Mutations in a minibinder designed against an HTH iclR-type domain-containing protein

The target was an HTH iclR-type domain-containing protein from Pseudomonadota.

Target sequence: MARTPRPILDAAAGNVLAMIALHQDRPCPTNAEIIDWTGVPRRRLKAYLQSLVERGVIEIEYRDPEPSRRRMRAPGMPWTGWTRRGNSC

Starting binder sequence: EEEEEEEELEILLEVMKQMYKLMEKGLGSKSFRKEFRKAFEKLMKKHGEKLSKNFLKFLKLFFELAKRNPSLAKKFLKLVIKLLEEALEELEQ

Here is the predicted structure of the unmutated complex.
């Protein structure tokens, strides 16, 4: 039984928000770091983050698709720094 | 699984509201750490091993945020409380 409809926030989304807030003066967390802190499976991370964007929980901005660089924020809060060169998102 | 998720969100909401009230007091860093630790110890005693790993990581991250940037942490709490209330309301539907 698949459960894709979800409350706007759960513990994993809270961890994403907290990680973003802690990185206001650091490079954006990598996918590996987000997986480590949230437990979201790697194969589902992209869709999970996009669902958070669609629900208005986070914002993501991309700069260079190759190499890919991104930054994130919760609405109304400061952006993270950009991901480090060579890291993927 | 759904009842565990709802209960965890209710606990998180209660904790976030307590932390927000604590931050409104304007406590210095040392006093905030002390009161946070007391609240955390009560939470662990009351709920014990029922809390998920993600919940515990969230509290750790929040404590670090509150220590490093209290004003941002207060803003963060306001947002999280709002989102938690919306999430719980959605689950009740």

All structures were modelled, and every statement about binding rests on a computed assessment of the interface rather than a measurement.

In round 1, the binder mutations L72→I + A87→I weakened predicted binding relative to the starting design, which remained the current lead. L72 had rested against target Q24, M77 and P78, and A87 against target P7. Isoleucine branches close to the backbone and may have fitted either site poorly, but the variant could not be placed reliably.

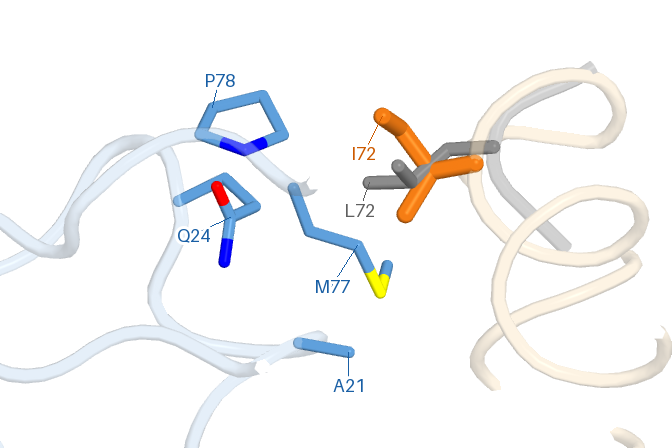
Binder L72→I near target A21, Q24, M77 and P78, with the old side chain gray, the new one orange and target residues blue. Only one of the repeated predictions is pictured each time, with dashes for its possible hydrogen bonds; the text counts only contacts that most of the models share.

In round 2, K60→M + L61→E was expected to hurt, and no dependable complex emerged. Both residues had touched target W37 from helix 3, and L61 also covered target N15, A18 and L22. Burying a charge on this largely nonpolar patch was a plausible cost.

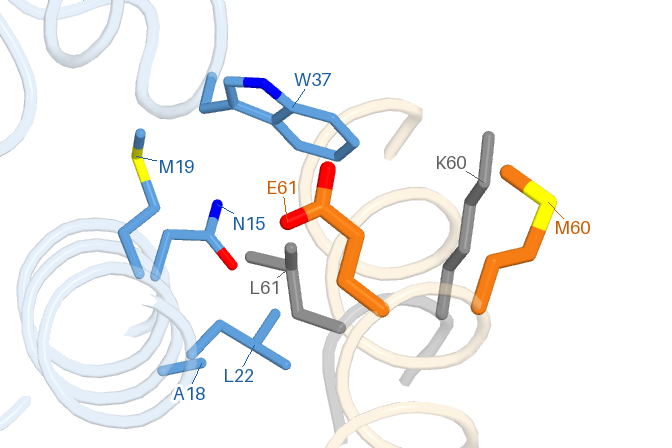
Binder K60→M + L61→E, overlaid on the earlier pose, near target A18, L22 and W37.

Round 3, K60→R + R68→F + L83→A + E90→D, gave much weaker predicted binding. L83 had packed against target I8 and L9, and E90 had hydrogen-bonded to the target I8 backbone. Shortening both may have outweighed any relief of repulsion between binder R68 and target R26, although the pose was too uncertain to tell.

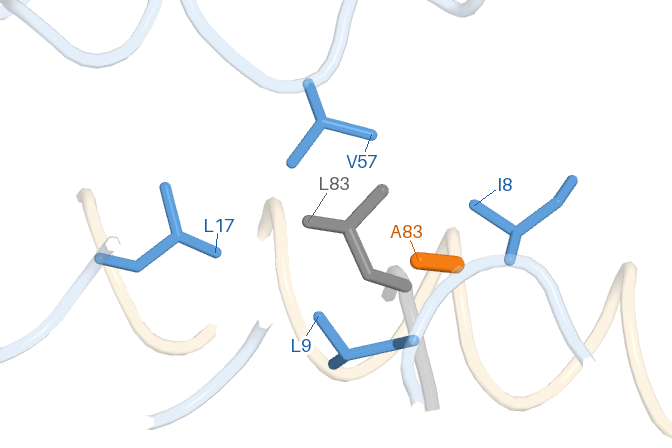
Binder L83→A near target I8, L9, L17 and V57.

Predicted binding was weaker in round 4, with E5→D + K57→E + L65→G + R68→L, and the binder's placement was unresolved. K57 had donated a hydrogen bond to the target D36 backbone, which glutamate cannot do. Glycine also removed the side chain covering target A21 and L22 and may have loosened helix 3.

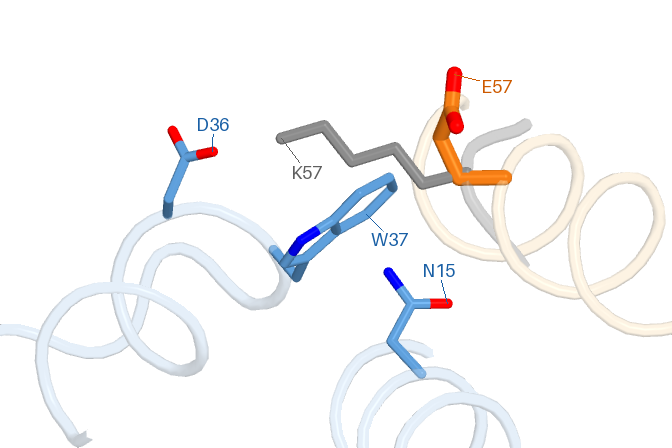
Binder K57→E near target N15, D36 and W37.

In round 5, F55→Y + K75→M was expected to help greatly and became the current lead. F55 had only grazed target A11, whereas the tyrosine packed against target D10 and A11 and hydrogen-bonded to the A11 backbone. M75 gave up the lysine's bond to the target G76 backbone and made little contact. The tyrosine therefore seemed the likelier contributor, though it was not tested alone.

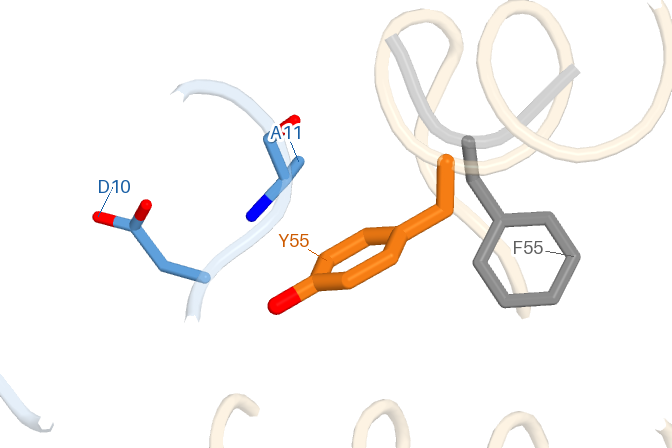
Binder F55→Y beside target D10 and A11.

Round 6 introduced E5→R + M75→N, and predicted binding became much weaker. Arginine removed a like-charge pairing with target D10 but scarcely reached it and lost the glutamate's packing on target P7. N75 made no lasting contact. Binder R68 gained a salt bridge to target D25, while binder E90 lost its bond to target I8.

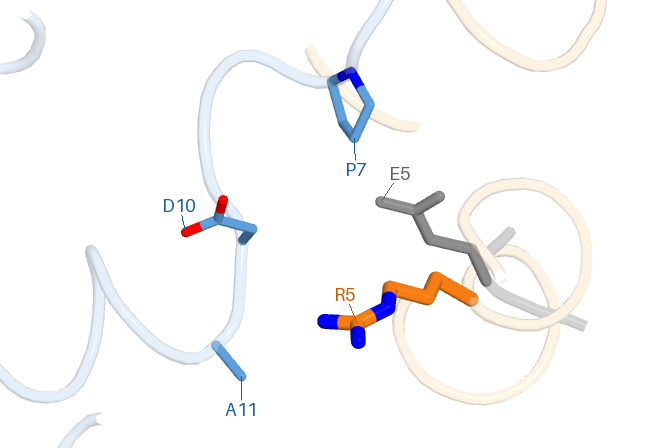
Binder E5→R near target P7, D10 and A11.

In round 7, N69→Y + F76→Y was expected to hurt. The loop residue N69 lost its hydrogen bond to target Q24. Y76 kept target A21 and M77 and gained A74, but left L17 and A18, suggesting that the hydroxyl suited this nonpolar site poorly. Binder E64 and R68 also came away from target L22.

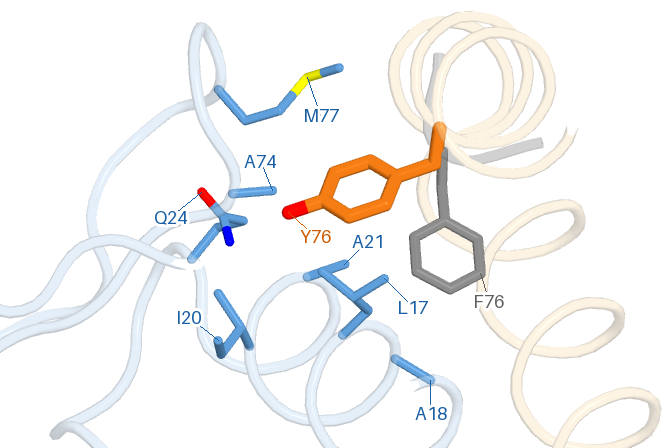
Binder F76→Y among target L17, A18, A21, A74 and M77.

With F76→L + L83→N in round 8, predicted binding was far weaker and no convincing pose was found. Leucine offered less surface to target L17, A18, A21 and M77, while asparagine put a polar group against target I8 and L9. Either could have undermined the packing of helix 4.

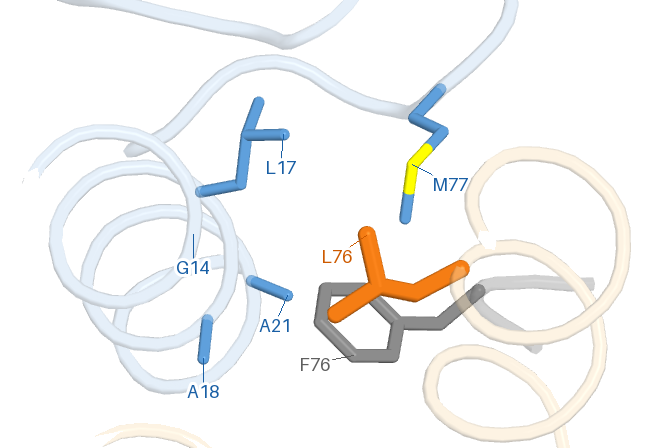
Binder F76→L near target L17, A18, A21 and M77.

Round 9, L72→Y + F76→Y, was expected to hurt badly. These residues, a helical turn apart, had both contacted target M77. Two tyrosines may have crowded that site, but the model was too uncertain to show it.

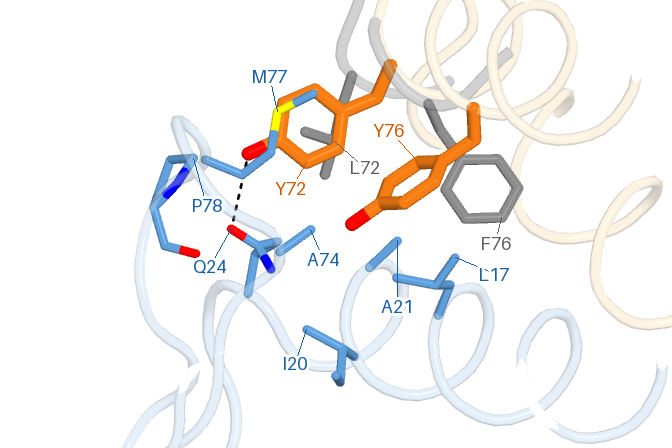
Binder L72→Y + F76→Y near target A21, Q24, M77 and P78.

Much weaker predicted binding followed L65→Y + L72→A + L83→F + A87→M in round 10. The set shrank the side chain against target M77 and P78 and enlarged three others, including those against target L22 and I8. A shape mismatch was plausible, though there was no trustworthy complex in which to locate it.

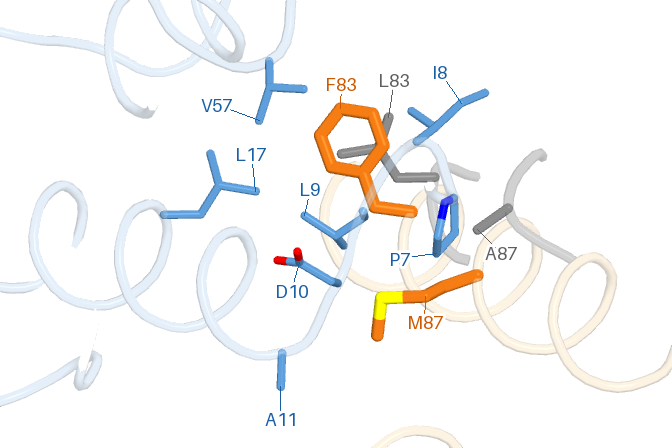
Binder L83→F + A87→M near target P7, I8 and L9.

In round 11, E49→G + L79→Y strengthened predicted binding, and both mutations entered the current lead. L79, in helix 4, had only brushed target A74 and M77. The tyrosine packed against target L17, A74, P75 and M77 and hydrogen-bonded to the backbone of target G56 and V57, a setting suited to a ring with a polar tip. Position 49 had no persistent target contact before or after, so Y79 probably accounted for the gain.

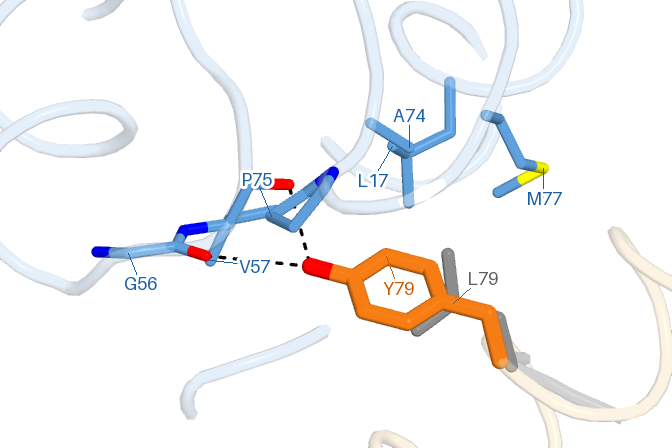
Binder L79→Y among target L17, G56, V57, A74, P75 and M77.

In round 12, L9→N + L83→M was expected to hurt severely and left the binding mode undefined. Binder L9 had hardly touched the target, so asparagine may instead have disturbed the binder's fold. Flexible methionine may also have fitted target I8 and L9 less snugly than L83 had.

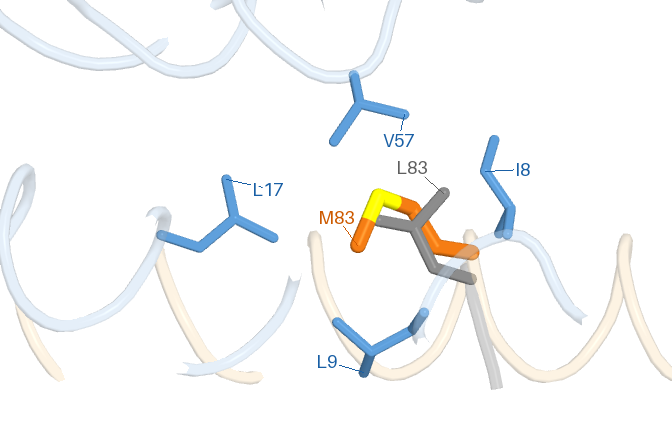
Binder L83→M near target I8, L9, L17 and V57.

Round 13, Y55→E + M75→K, made predicted binding far weaker. Glutamate lost the ring's packing on target D10 and A11 and brought a negative charge toward that aspartate. K75 regained its bond to the target G76 backbone but lost M75's packing on target M77. Binder E90 again lost its bond to target I8.

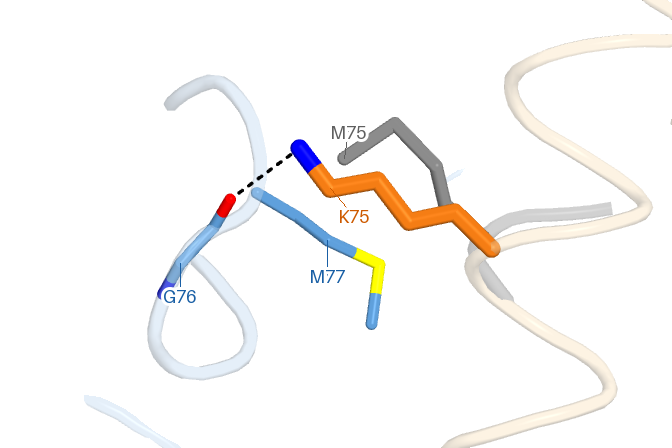
Binder M75→K beside target G76 and M77.

Predicted binding was also much weaker for K57→A + L72→K in round 14. Alanine no longer reached target W37, and K72 exchanged packing on target A21, Q24, M77 and P78 for a hydrogen bond to Q24. That bond seemed poor compensation for the lost nonpolar surface. Binder M75 and E90 lost contacts as well.

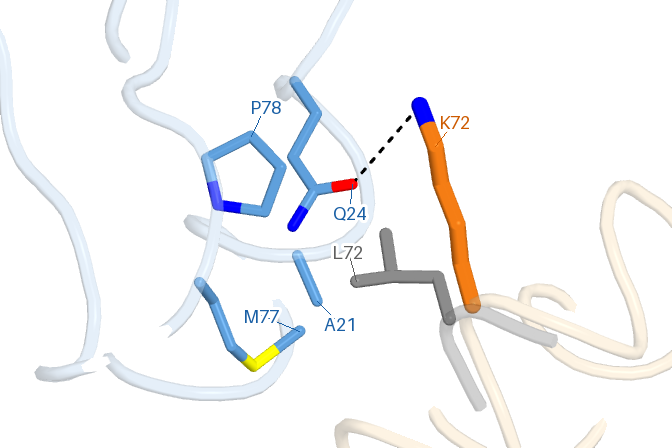
Binder L72→K near target A21, Q24, M77 and P78.

In round 15, L65→E + M75→L was expected to hurt greatly, and no reliable pose was obtained. Leucine kept position 75 nonpolar, so the likelier cause was the charge placed where L65 had covered target A21 and L22.

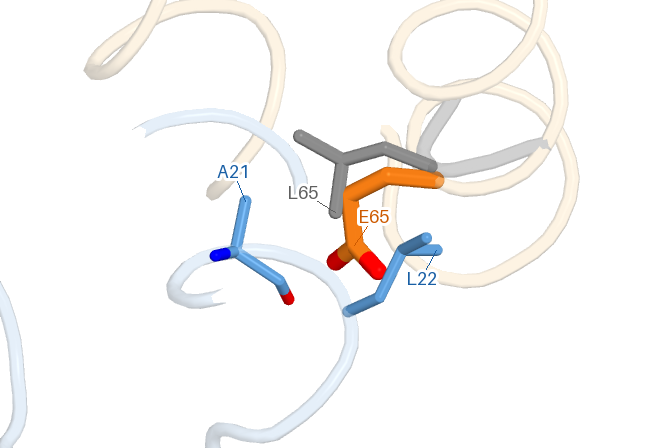
Binder L65→E beside target A21 and L22.

Round 16, E1→S + K57→N + E86→I + E90→Q, gave stronger predicted binding and became the current lead. N57 retained packing on target W37 and added a hydrogen bond to its backbone. I86 packed on target I8, which the glutamate had only skimmed. Q90 gave up a salt bridge to target R55 but kept the bond to the target I8 backbone and packed on P7 and I8. Position 1 had no stable contact, and binder Y55 lost target D10. Closer nonpolar packing may have helped, but the contributions were not separated.

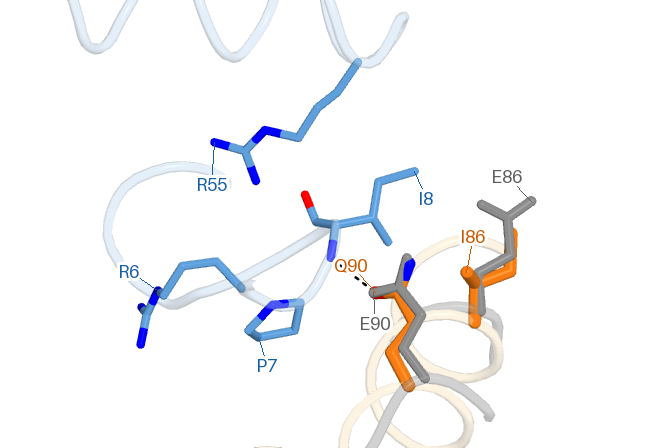
Binder E86→I + E90→Q near target R6, P7, I8 and R55.

In round 17, M75→E + V80→I left predicted binding essentially unchanged, and the current lead was kept. I80 packed more fully on target L17, while E75 largely withdrew from target M77 and binder K60 lost target W37. These changes may have offset one another.

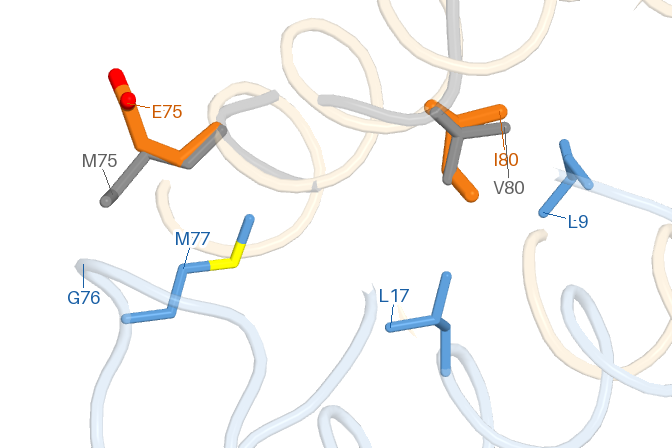
Binder M75→E + V80→I near target L9, L17, G76 and M77.

The best design was that of round 16, carrying E1→S + E49→G + F55→Y + K57→N + K75→M + L79→Y + E86→I + E90→Q. Its interface was confidently modelled, and its predicted binding was far stronger than at the start.

Final binder sequence: SEEEEEEELEILLEVMKQMYKLMEKGLGSKSFRKEFRKAFEKLMKKHGGKLSKNYLNFLKLFFELAKRNPSLAKMFLKYVIKLLEIALEQLEQ

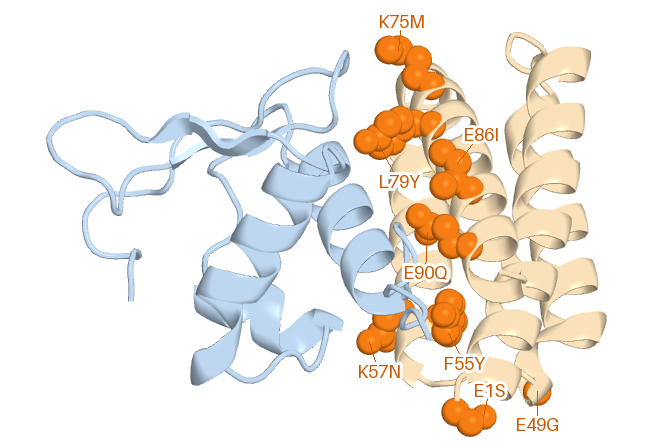
The final complex, with the target pale blue, the binder pale orange and side chains that differ from the start as orange spheres.

Overall, the predictions favored nonpolar coverage of the target by helices 3 and 4, although mutations were only tested in combination. Binder F58, L61, L65, L72 and F76 covered the target surface around L17, A18, A21 and L22, while binder L83, L84, I86 and L91 covered target P7, I8 and L9. The predictions also favored side chains that combined packing with hydrogen bonds to the target backbone: binder Y79 at G56 and V57, N57 at W37 and Q90 at I8. Tyrosine was preferred at binder position 55, against target A11, although its hydrogen bond did not persist in the final model.

The substitutions to avoid, on this evidence, were charges at binder positions 55, 61, 65 and 72 and replacements of L72, F76 or L83, even nonpolar ones, since every variant carrying one had weaker predicted binding.